Student: How does a binder grip a site that combines a proline-rich loop, exposed backbone, and helices where greasy side chains lie among both kinds of charge? The target is a DUF3408 domain-containing protein from Bacteroidales, and the binder is an 88-residue helical minibinder.

Target: MSANVCREYPTPKRISAKIRRGTLEAYKQAFLVPAKLTDRRAVYLSRETQERADFVVRRLGDRDANLSSFVEHIVRAHLEDYAEEIEEWRNL

Starting binder: SEEEKEELIRKLLRLLRRYGGSQYRVFKAAKESGALESIEDVIQAAALALSRAARRLNREEIEEILEELNEFPPEVKEYLEEFIRRNQ

Folding the sequences together gives this model.
Amino acid sequence: MSANVCREYPTPKRISAKIRRGTLEAYKQAFLVPAKLTDRRAVYLSRETQERADFVVRRLGDRDANLSSFVEHIVRAHLEDYAEEIEEWRNL
Amino acid sequence: SEEEKEELIRKLLRLLRRYGGSQYRVFKAAKESGALESIEDVIQAAALALSRAARRLNREEIEEILEELNEFPPEVKEYLEEFIRRNQ
């Protein structure tokens, strides 16, 4: 501890492996689980975006997750996160 | 204490909702999954979320976050500022 003159000069904080893994699992549960989609309509992504999204799904996704469920979760989350602002903006 | 932890989570959820983009959802999911057992867990998860969100924020938004951090305990503020500044 002598190198830690440092009680008065905090060393840079670090993020534990527990938290890195926990937030990864939270991300997977939020975006990379299967979703049942009814009354589906096609939506098109640019090729580059689709390829990048497919890579994420293949590397991190639950076995039954796919591009469609990934996109559904992202858009649904965005709409939930901005629901109040969108309502306010609609009434401007 | 547990009350202190929950109050801190509420403040961080509010901050991340406003500035965090997708990181708000990730932090919220981590809380709901039980990953945030201690105050230290909360602070580390928030630091990670804010550092990632900060990469997409402009200077004015970063300054607003730093100002709002004044409402947190000083040791929490110092910790979070460290990670936000790393990603400037």

Tutor: It has to cover nonpolar surface while giving partners to the polar groups it buries. Every structure and outcome here is computed, with no experiment behind it. Each variant is compared with the baseline, the best design so far.

Student: Might the R86Y variant be expected to bind the target more poorly?

Tutor: No, predicted binding is similar. On helix 5, Arg86 only grazes target Pro12 and Lys13, and tyrosine finds no lasting partner, so little seems at stake here. The baseline stays.

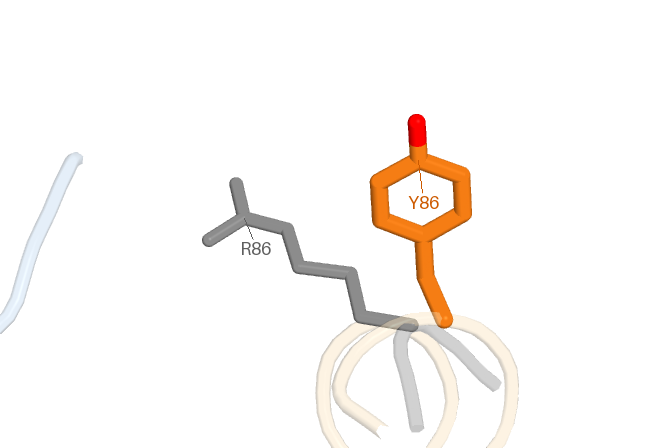
R86Y, with no target residue near enough to draw; close-ups show old side chains gray, new ones orange and target residues blue. The close-ups each come from a single predicted structure, whose polar contacts are dashed; a bond that most other predictions lack is treated as absent in the text.

Student: Will the target be bound less tightly after Q44F/F83W?

Tutor: Yes, less tightly, the predictions say, and the variant cannot be placed reliably. Gln44 on helix 3 hydrogen-bonds to target Ser16, including its backbone, which phenylalanine's side chain cannot do. Tryptophan might also crowd target Lys13 to Ile15, where the binder's Phe83 rests. Either could be responsible.

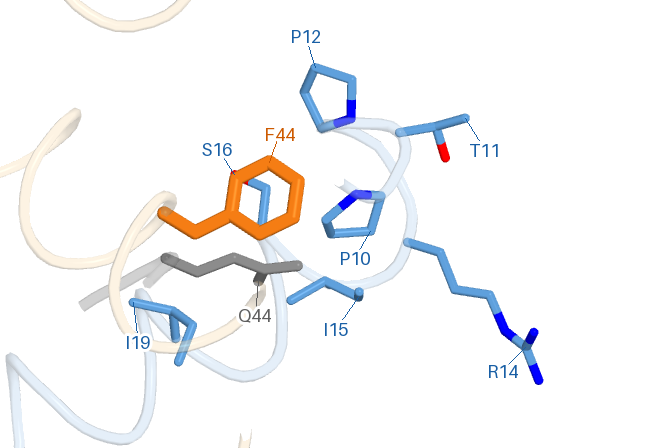
Q44F beside target Ile15, Ser16 and Ile19.

Student: Suppose someone swaps in A29K/A47R. Is that an upgrade for binding?

Tutor: Yes, a predicted upgrade, and the new baseline. Lys29 on helix 2 keeps alanine's contact with target Ala26 and adds Gln29. On helix 3, Ala47 only brushes target Ile15, whereas Arg47 hydrogen-bonds to the target's Lys13 backbone. Longer reach plausibly helps, though the credit cannot be divided.

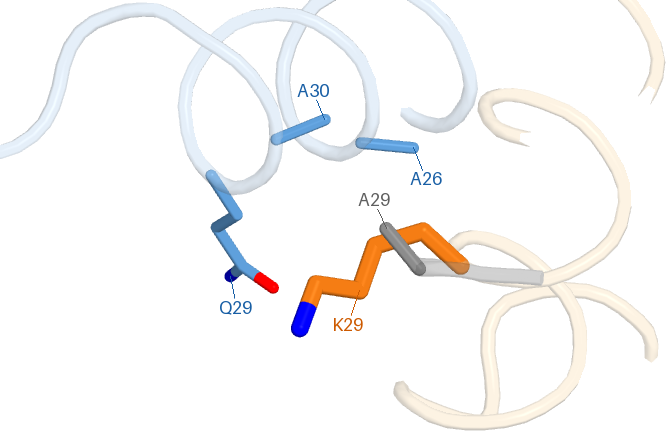
A29K with target Ala26, Gln29 and Ala30.

Student: Can you tell me whether R25H improves or worsens binding?

Tutor: It improves modelled binding and is carried forward. Arg25 on helix 2 forms salt bridges with target Glu80 and Asp81. Histidine trades those for a hydrogen bond to Asp81, keeps touching target Ala77 and adds Phe31. A compact polar ring may suit this half-greasy, half-acidic patch.

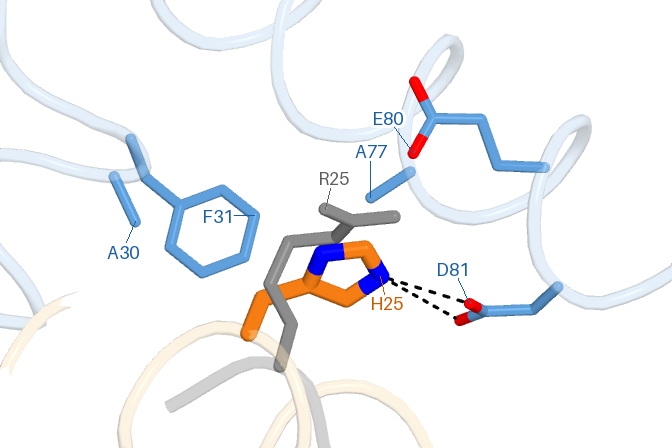
R25H among target Phe31, Ala77, Glu80 and Asp81.

Student: Does the binder bind better with D41A/L48Y?

Tutor: No, it is predicted to bind far worse, with no dependable arrangement of the complex. Alanine cannot make the salt bridge from binder Asp41 to target Lys18, and tyrosine may be too bulky where binder Leu48 meets target Ile15. These helix 3 replacements cannot be judged separately.

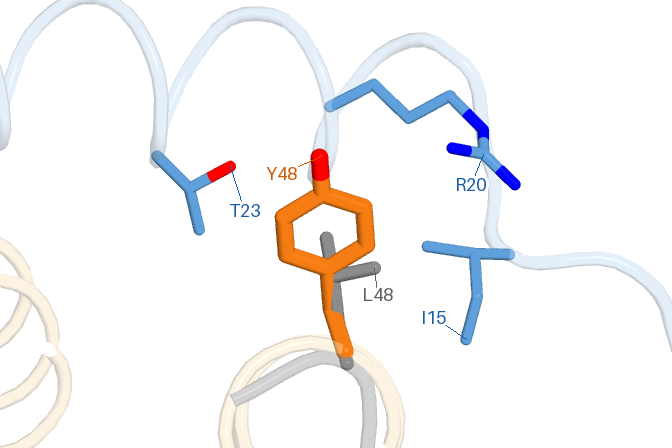
L48Y laid onto the earlier pose, near target Ile15, Arg20 and Thr23.

Student: How would you tag H25V/S33H: better, worse or tie?

Tutor: Worse, by prediction. Val25 still touches target Phe31 and Ala77 but cannot hydrogen-bond to Asp81. Further along helix 2, residue 33 only skims target Gln29 either way, and binder Lys29 loses that contact. The missing bond is a plausible cause, though not an isolated one.

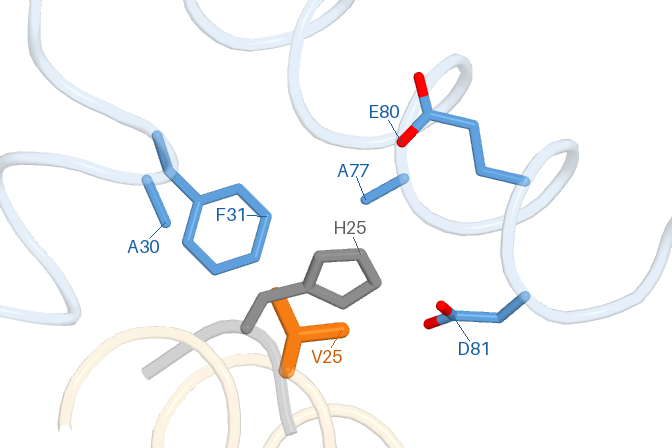
H25V facing target Phe31, Ala77 and Asp81.

Student: Might R17K/D41L be expected to bind more poorly?

Tutor: Yes, poorer binding is expected. Leu41 lies against target Lys18 and Ile19 but gives up the salt bridge. On helix 1, Arg17 hardly reaches target Glu80 and Asp81, and lysine holds no contact. The lost charge pair seems the likelier cause.

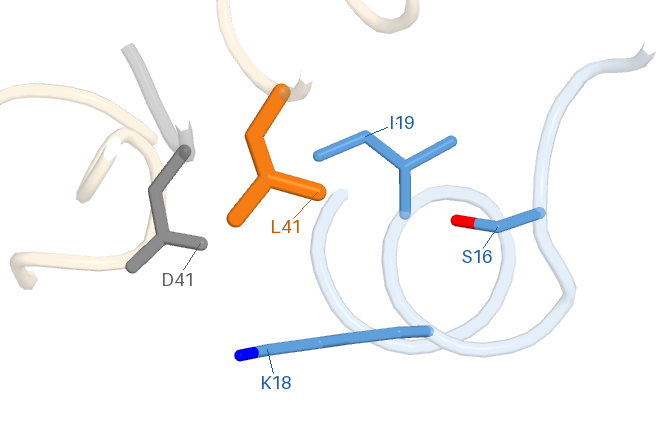
D41L with target Ser16, Lys18 and Ile19.

Student: Will the target be bound less tightly after A35V?

Tutor: No, more tightly in the model, so this becomes the baseline. Ala35, in a binder loop, scarcely reaches the target, while valine settles against target Lys18 and Gly22. Glycine has no side chain, which probably leaves room for the extra methyl groups.

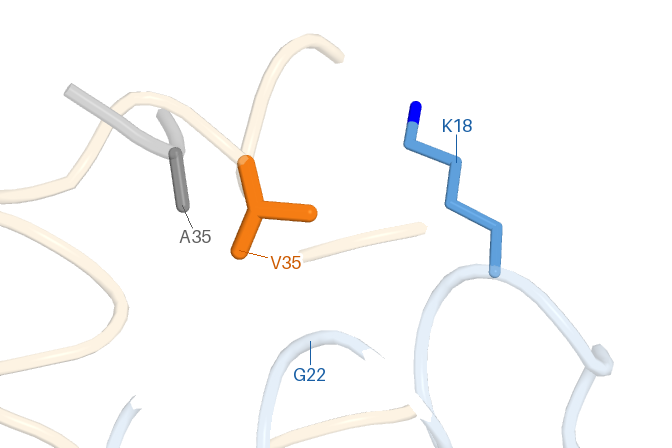
A35V beside target Lys18 and Gly22.

Student: Would swapping in H25W/V76L be an upgrade?

Tutor: No, a computed downgrade. Trp25 keeps the hydrogen bond to target Asp81, so that bond alone guarantees nothing. On helix 5, Leu76 loses valine's contact with target Tyr9, and binder Tyr79 leaves target Thr11 and Pro12. Either larger side chain could disturb the fit.

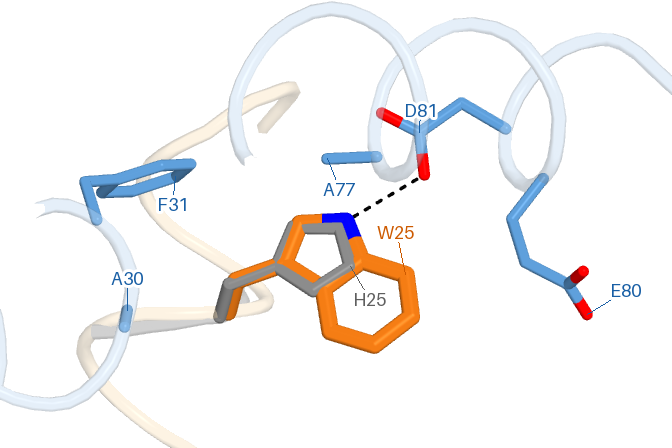
H25W among target Ala77, Glu80 and Asp81.

Student: Does D41P improve or worsen binding?

Tutor: It greatly worsens predicted binding, leaving no trustworthy pose. Proline removes the charge that pairs with target Lys18 and, lacking a backbone amide hydrogen, may also distort helix 3.

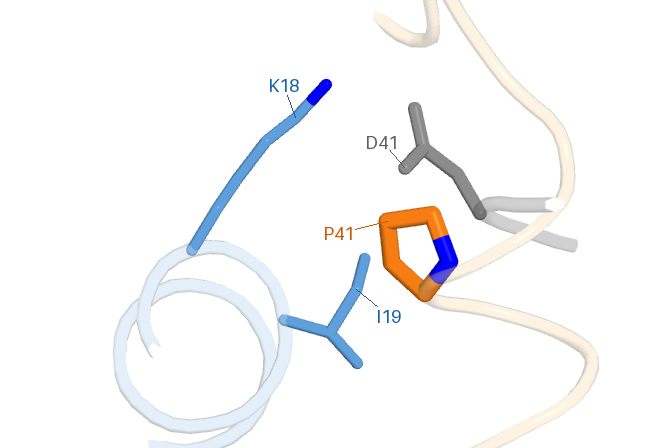
D41P laid onto the earlier pose, near target Lys18 and Ile19.

Student: Does the binder bind better with S22W?

Tutor: No, far worse in the prediction. Ser22 on helix 2 rests against target Phe31. Tryptophan also reaches target Ile74, but binder Val26 loses target Ala26. The large ring may prop the helix away, although the contacts hardly explain so large a drop.

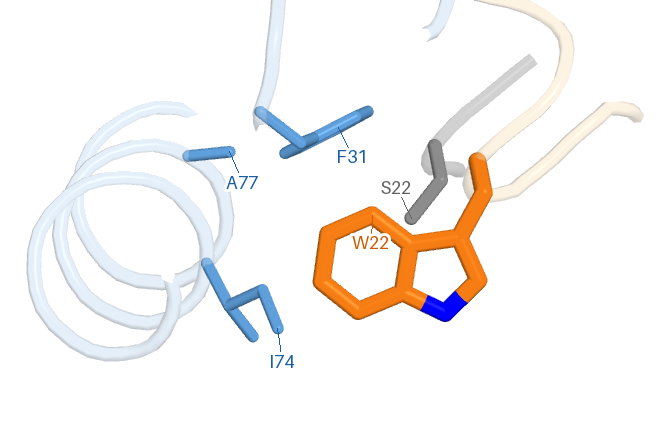
S22W with target Phe31, Ile74 and Ala77.

Student: Is Y79T better, worse or a tie?

Tutor: A predicted tie, so the baseline keeps Tyr79. Tyrosine covers target Thr11 and Pro12, and threonine only Thr11. The full ring appears dispensable in this setting.

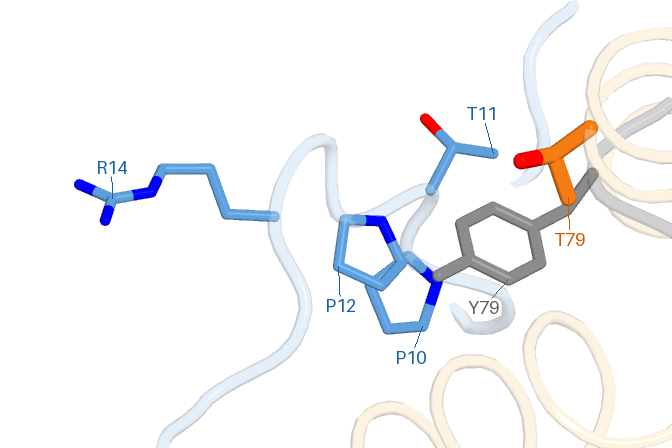
Y79T beside target Thr11 and Pro12.

Student: Might H25F be expected to bind more poorly?

Tutor: Yes, weaker binding is expected. Phenylalanine touches target Ala77 and Glu80 but loses histidine's packing and hydrogen bond with Asp81. Together with the other replacements here, this suggests that both modest size and polarity matter.

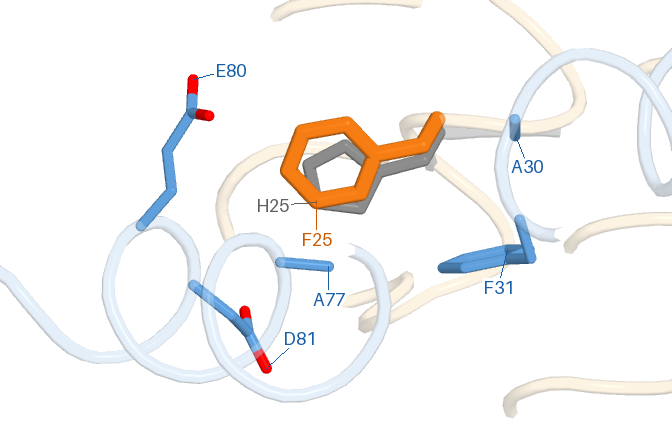
H25F facing target Ala77, Glu80 and Asp81.

Student: Will the target be bound less tightly after K28R/E40N?

Tutor: No, tighter binding is predicted, and both replacements join the baseline. Residue 28 on helix 2 has no stable contact either way. On helix 3, Asn40 keeps glutamate's contact with target Pro10 but drops Pro12. Meanwhile binder Ile39 and Ile43 gain target Pro10, and binder Arg47 gains target Ile15. The benefit looks indirect and could come from either replacement.

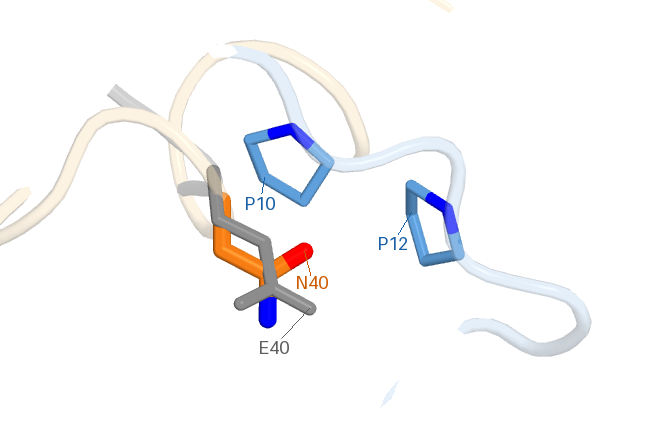
E40N with target Pro10 and Pro12.

Student: Suppose someone swaps in V26F. Is that an upgrade?

Tutor: No, a large predicted downgrade. Val26 on helix 2 fits against target Ala26 and Tyr27, whereas phenylalanine meets Thr23. Binder Ser22, His25 and Lys29 each lose a contact, suggesting that the ring displaces the helix. A new salt bridge from binder Arg28 to target Asp81 does not compensate.

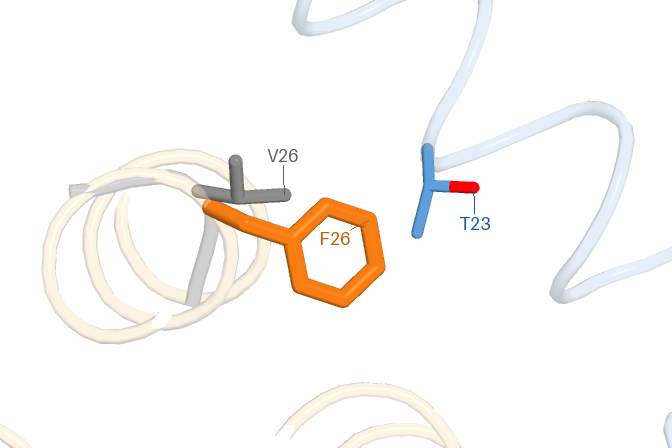
V26F near target Thr23, with the old binder laid onto the new pose.

Student: Can you tell me whether N40I/R47K improves or worsens binding?

Tutor: It worsens computed binding. Ile40 loses target Pro10, as do binder Ile39 and Ile43. Lys47 merely brushes the target loop, without arginine's bond to the Lys13 backbone or its packing against Ile15. Arginine's longer reach and flat head may matter, but both replacements give something up.

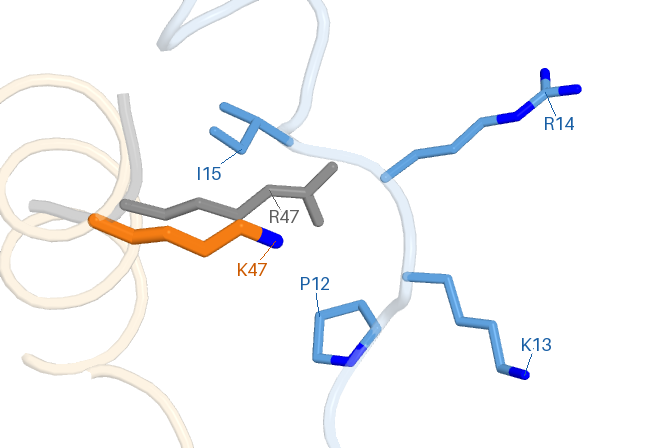
R47K beside target Pro12, Lys13, Arg14 and Ile15.

Student: Does the binder bind better with Y79F?

Tutor: No, worse according to the model. In this baseline Tyr79 hydrogen-bonds to the target's Pro12 backbone. Phenylalanine still touches Pro12 but loses that bond and target Thr11, and helix 3 loses target Pro10. The hydroxyl may be what counts, since threonine also has one and ties, albeit against an earlier baseline.

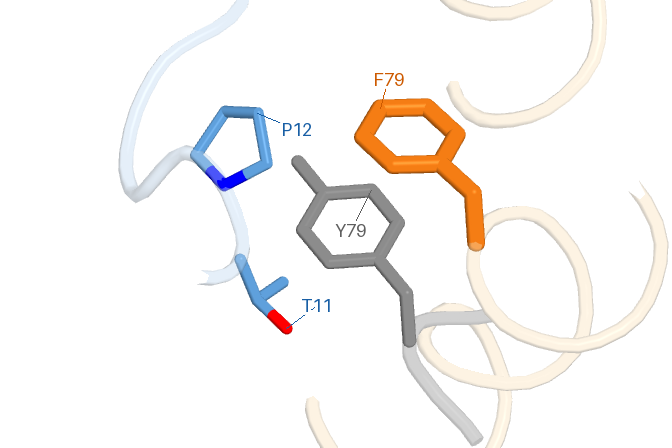
Y79F with target Thr11 and Pro12.

Student: Which design comes out best overall?

Tutor: The one carrying R25H/K28R/A29K/A35V/E40N/A47R. Its interface is confidently modelled, and it is predicted to bind far better than the start.

Final binder: SEEEKEELIRKLLRLLRRYGGSQYHVFRKAKESGVLESINDVIQAARLALSRAARRLNREEIEEILEELNEFPPEVKEYLEEFIRRNQ

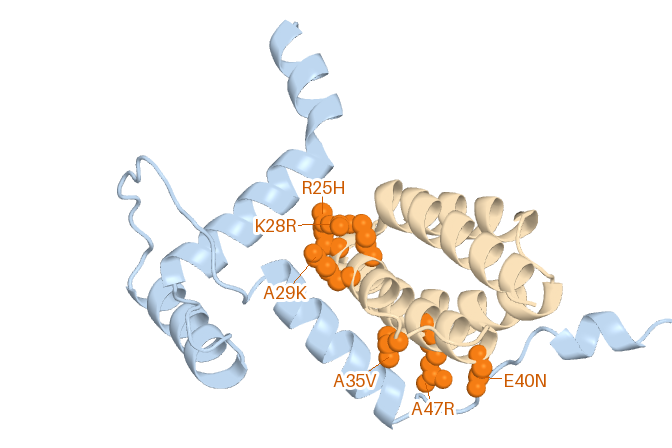
The final complex, target pale blue and binder pale orange, with side chains that differ from the start as orange spheres.

Student: So what does this target want from a binder?

Tutor: Along helix 2, the predictions favor compact Ser22 and Val26, a small polar ring at 25 for target Phe31 and Asp81, and perhaps the reach of Lys29. Around target Lys18 they favor valine at binder position 35 and an acid at 41.

For the target's loop, they favor backbone hydrogen bonds from binder Gln44, Arg47 and Tyr79, with nonpolar Ile39, Ile43 and Val76 covering target Tyr9, Pro10 and Pro12.

They argue against bulky aromatics at binder positions 22 and 26, purely greasy residues at 25, and proline at 41. Less certainly, since those replacements come in pairs, they also discourage other nonpolar residues at 41 and giving up Gln44 or Arg47.